The target is a bacterial antitoxin of the HicB family, from a type II toxin-antitoxin system: MRRYVGLIHKETESDCGVSFPDFPGVITAGATISETRAVAKQALASHVAGIMEDGETIPGPSPLDQVQAKSDHSALTTILVPLQPIL

The starting design is a 65-residue minibinder: SSTVTHTFVMRFKGKRLRIKMIVDDDILDVEVLNLDTGKVKSYTFEDKKYYRSLSKELIELLKSV

Predicted complex (target, then binder):
């Protein structure tokens, strides 16, 4: 099962966002990290299913160290989000 | 009908962006504010098929502020 890095965007007074460095534009939100992780898992699965339906290949997961090295990603909490089939 | 609104801040290509996502049934309204310049833009997504077309439009919105 492939796992992709999700970046948590949360400040003290904000809701929670998740973005995927390997899938630019897959961005989801929720009230809590737990809720947002669940929504992000569904969004990732839906996005990848669309790529495969178009007959395209999906990118391999970027290593966590590589993702964390970018300045836009520094100091962000990271999660690993499994790619689930949509059935 | 219920409306859910979530707001958070993210960095994108060096810019600090406030993202507000407003979900109402099948409609997603996204407002993006560049916190460094004050530029704001919005887009309404009415597509429930899959995230791919939404993701392309969202990236263009983030680039535009």
């Amino acid at each position: 099962m492939r796992r992709y890095v999700g970046l948590i965007h949360k400040e003290t007074e904000s809701d929670c966002g998740v973005s995927f460095p390997d899938f630019p534009g897959v961005i989801t939100a929720g009230a809590t990290i737990s809720e947002t992780r669940a929504v992000a898992k569904q969004a990732l699965a839906s996005h990848v299913a669309g790529i495969m339906e178009d007959g395209e290949t999906i990118p391999g997961p970027s290593p966590l160290d590589q993702v964390q090295a970018k300045s836009d990603h520094s100091a962000l909490t990271t999660i690993l989000v499994p790619l689930q089939p949509i059935l | 009908s219920s409306t859910v609104t979530h707001t958070f801040v993210m960095r994108f290509k060096g810019k600090r962006l406030r993202i507000k996502m407003i979900v109402d049934d099948d409609i997603l309204d996204v407002e993006v504010l560049n916190l460094d310049t004050g530029k704001v833009k919005s887009y309404t997504f009415e597509d429930k098929k899959y995230y791919r077309s939404l993701s392309k439009e969202l990236i263009e919105l983030l680039k535009s502020v």

The site spans the target's strand residues His9, Gly17 and Ile27 through Ala29, the loops bearing Asp15 and Gly25, and a helix running past Ala43, His47 and Asp54. The binder meets it mainly with its first strand and its helix. Structures, and every verdict on binding, are computed rather than measured. Each swap is made in the binder and judged against the parent sequence, the best design so far.

Problem. Would Arg52→Ala bind better or worse than the parent sequence?

Solution. Worse, by prediction. From the binder's helix, Arg52 lies against the target's His47, Gly50 and Ile51 and forms salt bridges with Asp54 and Glu56. Alanine only grazes Val26 and His47, giving up both packing and charge pairing.

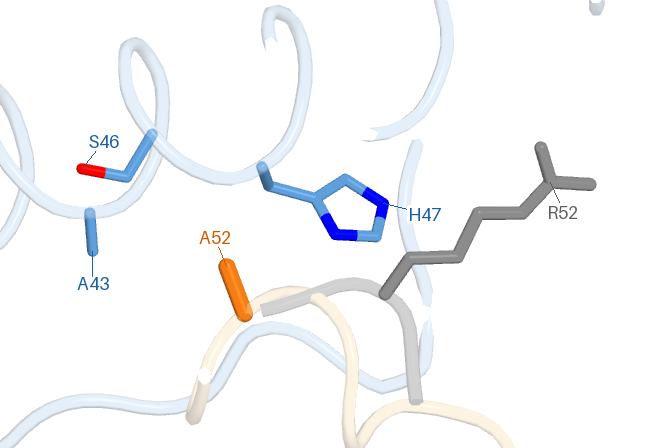
Arg52→Ala near target Ala43, Ser46 and His47, with the old binder overlaid on the new pose, the old side chain gray, the new orange and target residues blue. Only one of the repeated predictions is pictured each time, with dashes for its possible hydrogen bonds; the text goes by what most predictions agree on, which may be fewer bonds.

Problem. Is Arg52→Pro a tighter or a looser binder?

Solution. Neither; predicted affinity about matches the parent's. Proline loses the salt bridges but keeps contact with the target's His47, Gly50 and Ile51. Beside the alanine result, this suggests that covering that patch matters more than charge. Arginine stays.

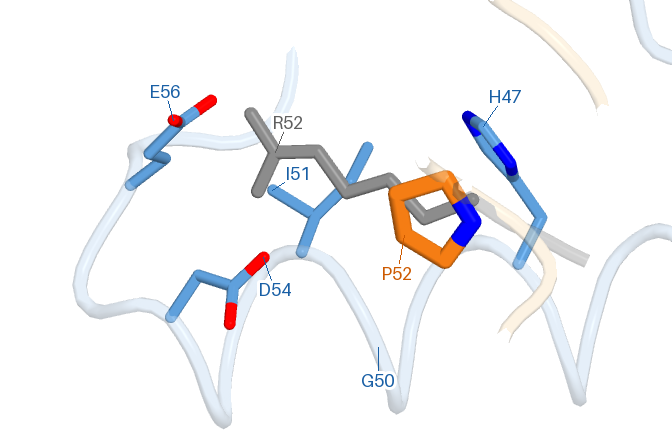
Arg52→Pro with target His47, Gly50, Ile51, Asp54 and Glu56.

Problem. Would Ser55→Asp bind less well than the parent?

Solution. Yes, less well in the model. Ser55, in the helix, hydrogen-bonds to the backbone of target Gly25 and nestles against Val26. Aspartate touches Gly25 and His47 but loses that bond, and probably pays to bring a charge into the interface.

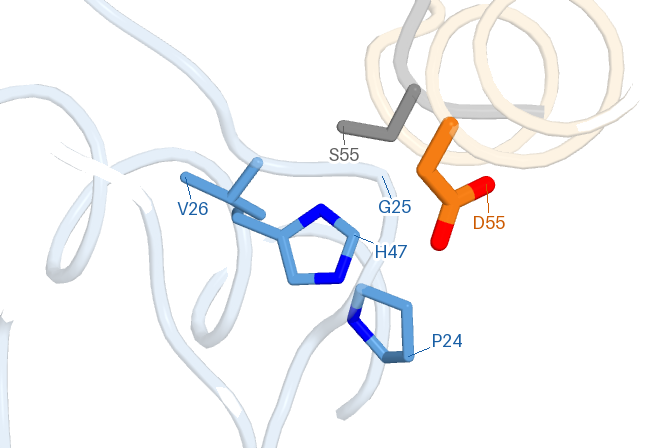
Ser55→Asp with target Gly25, Val26 and His47.

Problem. State whether Gly14→Tyr is favourable or unfavourable for binding.

Solution. Strongly unfavourable, as computed. The backbone of this loop glycine hydrogen-bonds to target Asp72. Tyrosine instead meets His9, Ser19 and Ile27 in a shifted pose, and the binder's His6 loses Asp15, Ala29 and Gly30. The loop may need glycine's small size or flexibility.

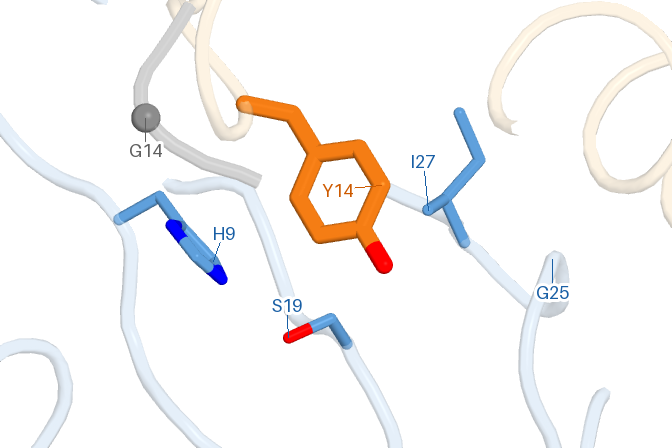
Gly14→Tyr with target His9, Ser19 and Ile27, the old binder overlaid on the new pose.

Problem. Does Ser55→Met give better affinity than the parent has?

Solution. No, poorer predicted affinity. Methionine keeps the target's Gly25 and Val26 and adds His47, but cannot hydrogen-bond to Gly25 as serine does. Aspartate also lost that bond, so a small hydroxyl seems to suit this spot.

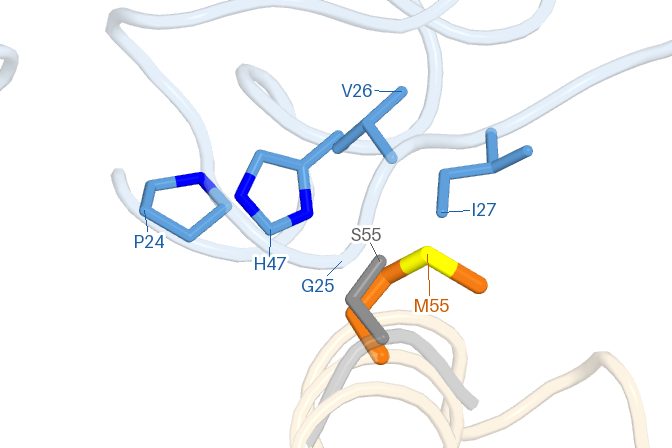
Ser55→Met with target Gly25, Val26 and His47.

Problem. Up, down or flat: how does Met10→Arg affect binding?

Solution. Sharply down, in the prediction. Met10, on the first strand, rests on the target's His9 and Ile27. Arginine keeps only His9, and its charged tip is probably a poor partner for the nonpolar isoleucine.

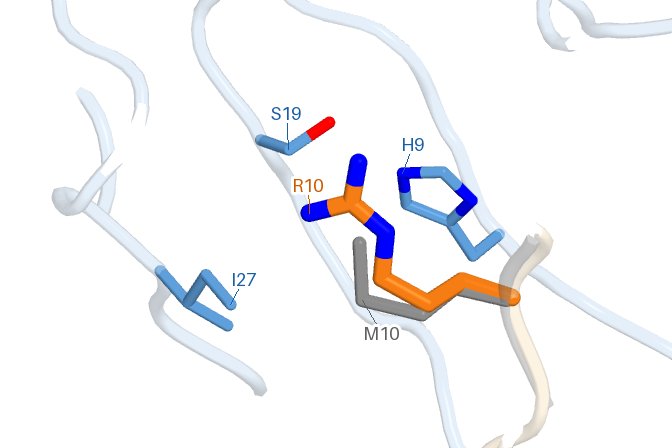
Met10→Arg with target His9, Ser19 and Ile27.

Problem. Would Thr5→Pro bind better or worse?

Solution. Neither; it is predicted to bind about the same. Both residues merely brush target Asp15 from the first strand. The binder's Arg11, Lys13 and Gly14 lose contact with target Asp72, which hints that those contacts are dispensable. Threonine stays.

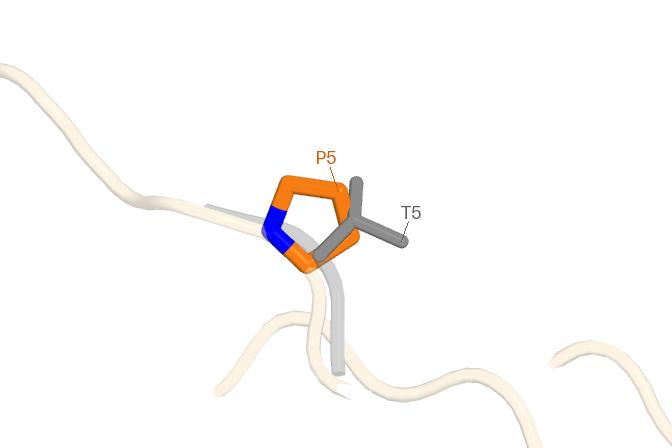
Thr5→Pro, with no target residue close enough to draw.

Problem. Is Leu58→Tyr a tighter or a looser binder?

Solution. Much looser, as modelled. Leu58 reaches from the helix to target Ile27. Tyrosine touches both Ile27 and Gly25, but the binder's Met10 loses its own hold on Ile27. The large ring may crowd the nonpolar cluster.

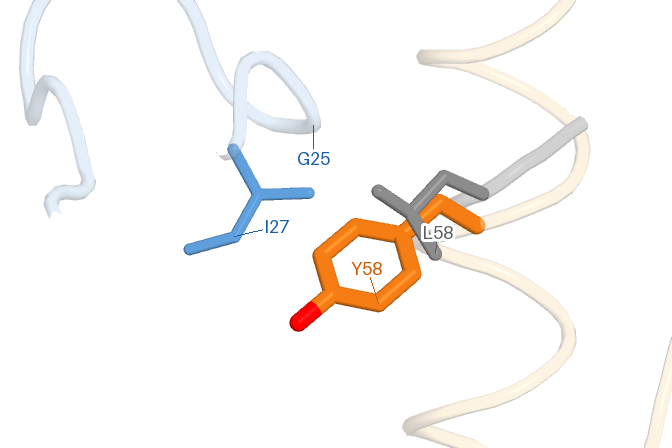
Leu58→Tyr with target Gly25 and Ile27.

Problem. Would Leu58→Lys bind less well?

Solution. Yes, less well by prediction. Lysine reaches the target's Gly25 but leaves Ile27. A flexible, charged chain is likely a poor substitute for leucine's compact hydrocarbon.

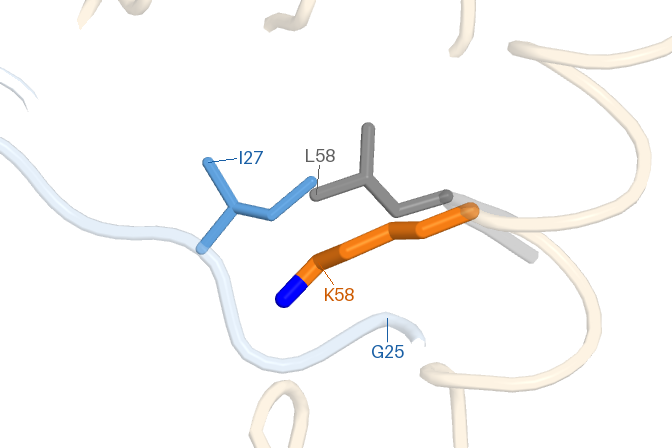
Leu58→Lys with target Gly25 and Ile27.

Problem. State whether His6→Arg is favourable or unfavourable.

Solution. Favourable, as computed. His6, on the first strand, lies against the target's Asp15, Ala29, Gly30 and Ala31. Arginine preserves these contacts and adds a salt bridge to Glu35, so its length and positive charge plausibly explain the gain. The binder's Ser55 also gains a hydrogen bond to target His47. This design becomes the parent sequence.

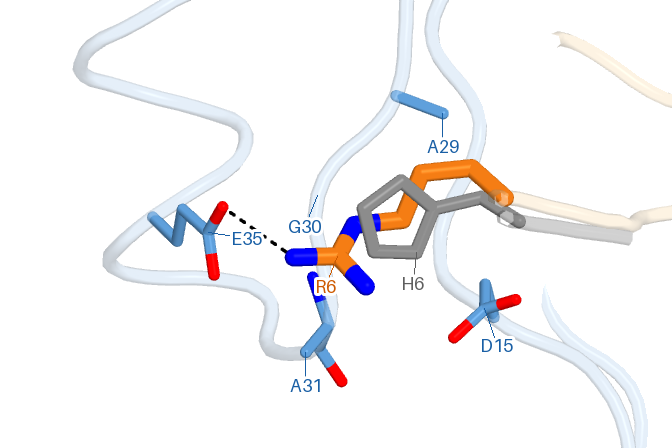
His6→Arg with target Asp15, Ala29, Gly30, Ala31 and Glu35.

Problem. Does Met10→Ser give better affinity than the new parent has?

Solution. No, far poorer predicted affinity. Serine hydrogen-bonds to target His9 but falls short of Ile27. Arginine lost the same contact, which points to a need for nonpolar reach that a hydrogen bond does not replace.

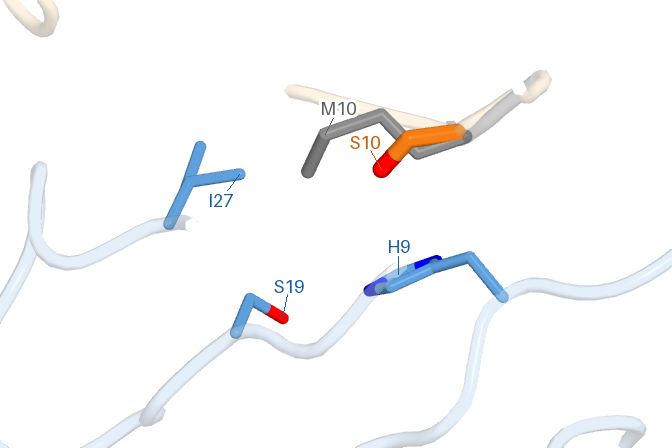
Met10→Ser with target His9, Ser19 and Ile27.

Problem. Up, down or flat: how does Ile59→Leu affect binding?

Solution. Flat, in the model. Ile59, in the helix, touches the target's Pro24 and Gly25, while leucine keeps only Pro24. Similar size and nonpolar character appear to suffice. Isoleucine stays.

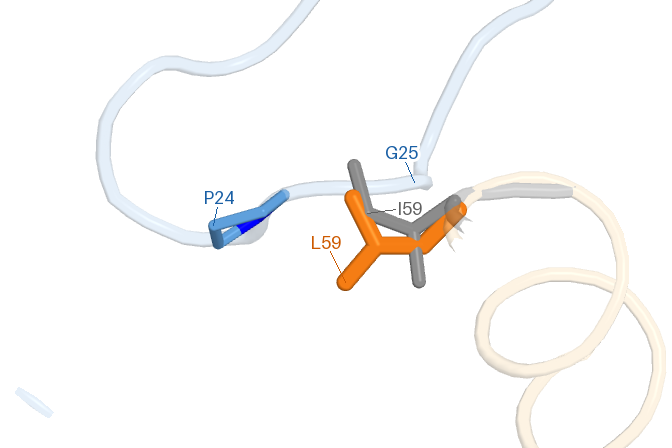
Ile59→Leu with target Pro24 and Gly25.

Problem. Would Leu58→Phe bind better or worse?

Solution. Worse, by prediction. Phenylalanine still contacts target Ile27, though the binder's Ser55 loses its bond to His47. The contacts explain little here, but with tyrosine and lysine also behind, leucine's shape seems to matter along with its nonpolar character.

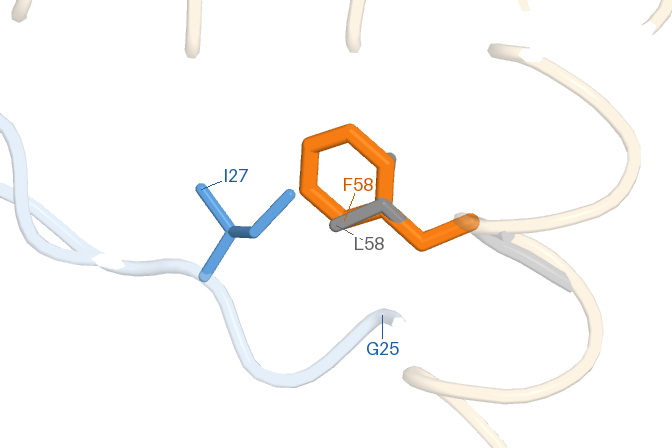
Leu58→Phe with target Gly25 and Ile27.

Problem. Is Tyr51→Ser a tighter or a looser binder?

Solution. Neither; computed affinity is about equal. Tyr51, in the helix, covers the target's Ala43, Ser46 and His47, whereas serine hardly reaches His47. The binder's Tyr50 takes up Ala43 and Ser55 bonds to the Gly25 backbone, which may compensate. Tyrosine stays.

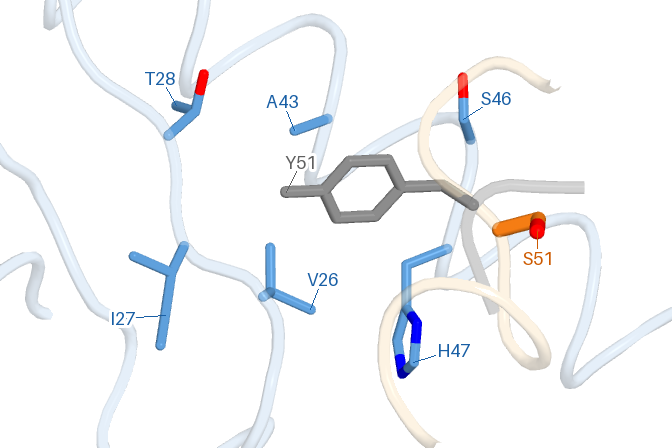
Tyr51→Ser with target Ala43, Ser46 and His47.

Problem. Would Phe8→Thr bind less well?

Solution. Yes, far less well in the prediction. From the first strand, Phe8 spans the target's His9, Gly17, Ile27 and Ala29. Threonine touches Gly17 and hydrogen-bonds to the His9 backbone, but abandons Ile27 and Ala29, probably leaving a gap in the interface.

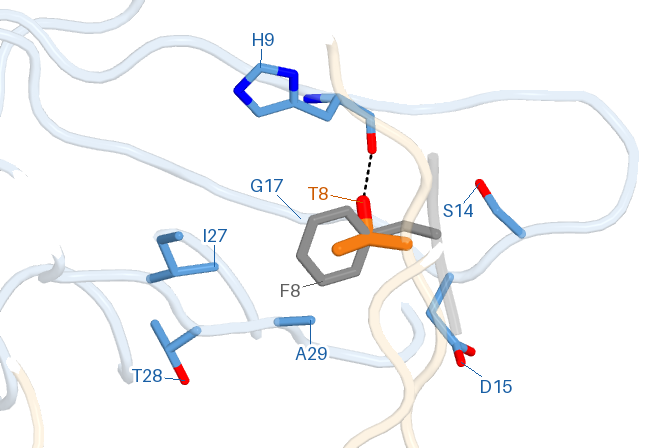
Phe8→Thr with target His9, Gly17, Ile27 and Ala29.

Problem. State whether Phe8→Met is favourable or unfavourable.

Solution. Unfavourable as modelled, though milder than threonine. Methionine retains the target's His9, Gly17 and Ile27 but misses Ala29, and the binder's Met21 loses Ile27 and Thr28. A nonpolar chain seems to do only part of the broad ring's job.

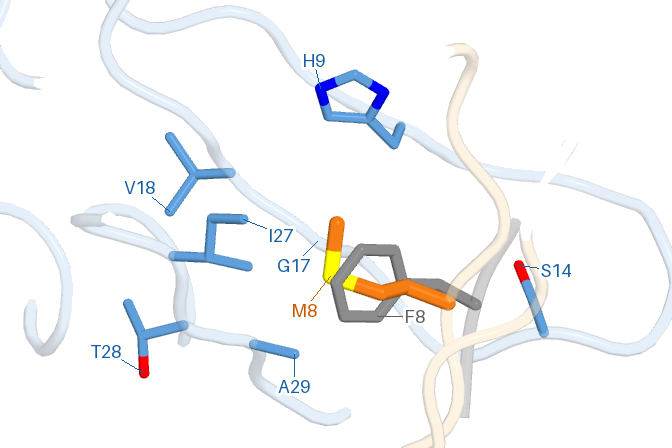
Phe8→Met with target His9, Gly17, Ile27 and Ala29.

Problem. Does Leu62→Pro give better affinity than the parent has?

Solution. Yes, better predicted affinity. Leu62, in the loop after the helix, only skims target Ile27, and proline makes no lasting target contact. Elsewhere, the binder's Ile19 gains Ile27, Tyr51 gains Thr28 and Lys49 forms a salt bridge with Glu53, while Arg11, Lys13 and Gly14 let go of Asp72. The benefit is presumably indirect, perhaps from reshaping the end of the helix. The swap is kept.

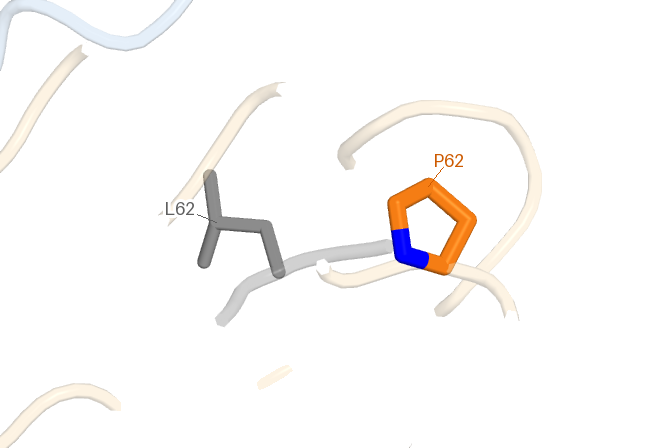
Leu62→Pro, the old binder overlaid on the new pose, with no target residue close enough to draw.

The best design overall carries His6→Arg/Leu62→Pro. It is predicted to bind far better than the start, with a confidently modelled interface.

Its sequence is: SSTVTRTFVMRFKGKRLRIKMIVDDDILDVEVLNLDTGKVKSYTFEDKKYYRSLSKELIELPKSV

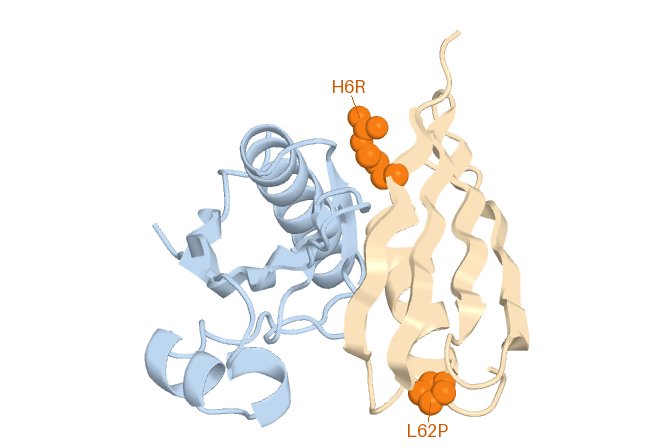
The final complex, with the target pale blue, the binder pale orange and the side chains changed from the start as orange spheres.

The predictions favour a nonpolar cluster around the target's Ile27, built from a broad aromatic ring at binder position 8, a long nonpolar chain at 10 and leucine at 58. Around it, they favour arginine at 6 to reach target Glu35, a small hydroxyl at 55 beside Gly25, and a residue at 52 that covers Gly50 and Ile51, with or without a charge. Glycine is preferred at 14, and proline at 62 appears to help indirectly. Positions 5, 51 and 59 each tolerate the one swap tried, and contact with target Asp72 looks optional.

The same predictions argue against polar or charged residues in the Ile27 cluster, trading away the ring at 8, aromatic rings at 14 or 58, larger side chains at 55 and alanine at 52.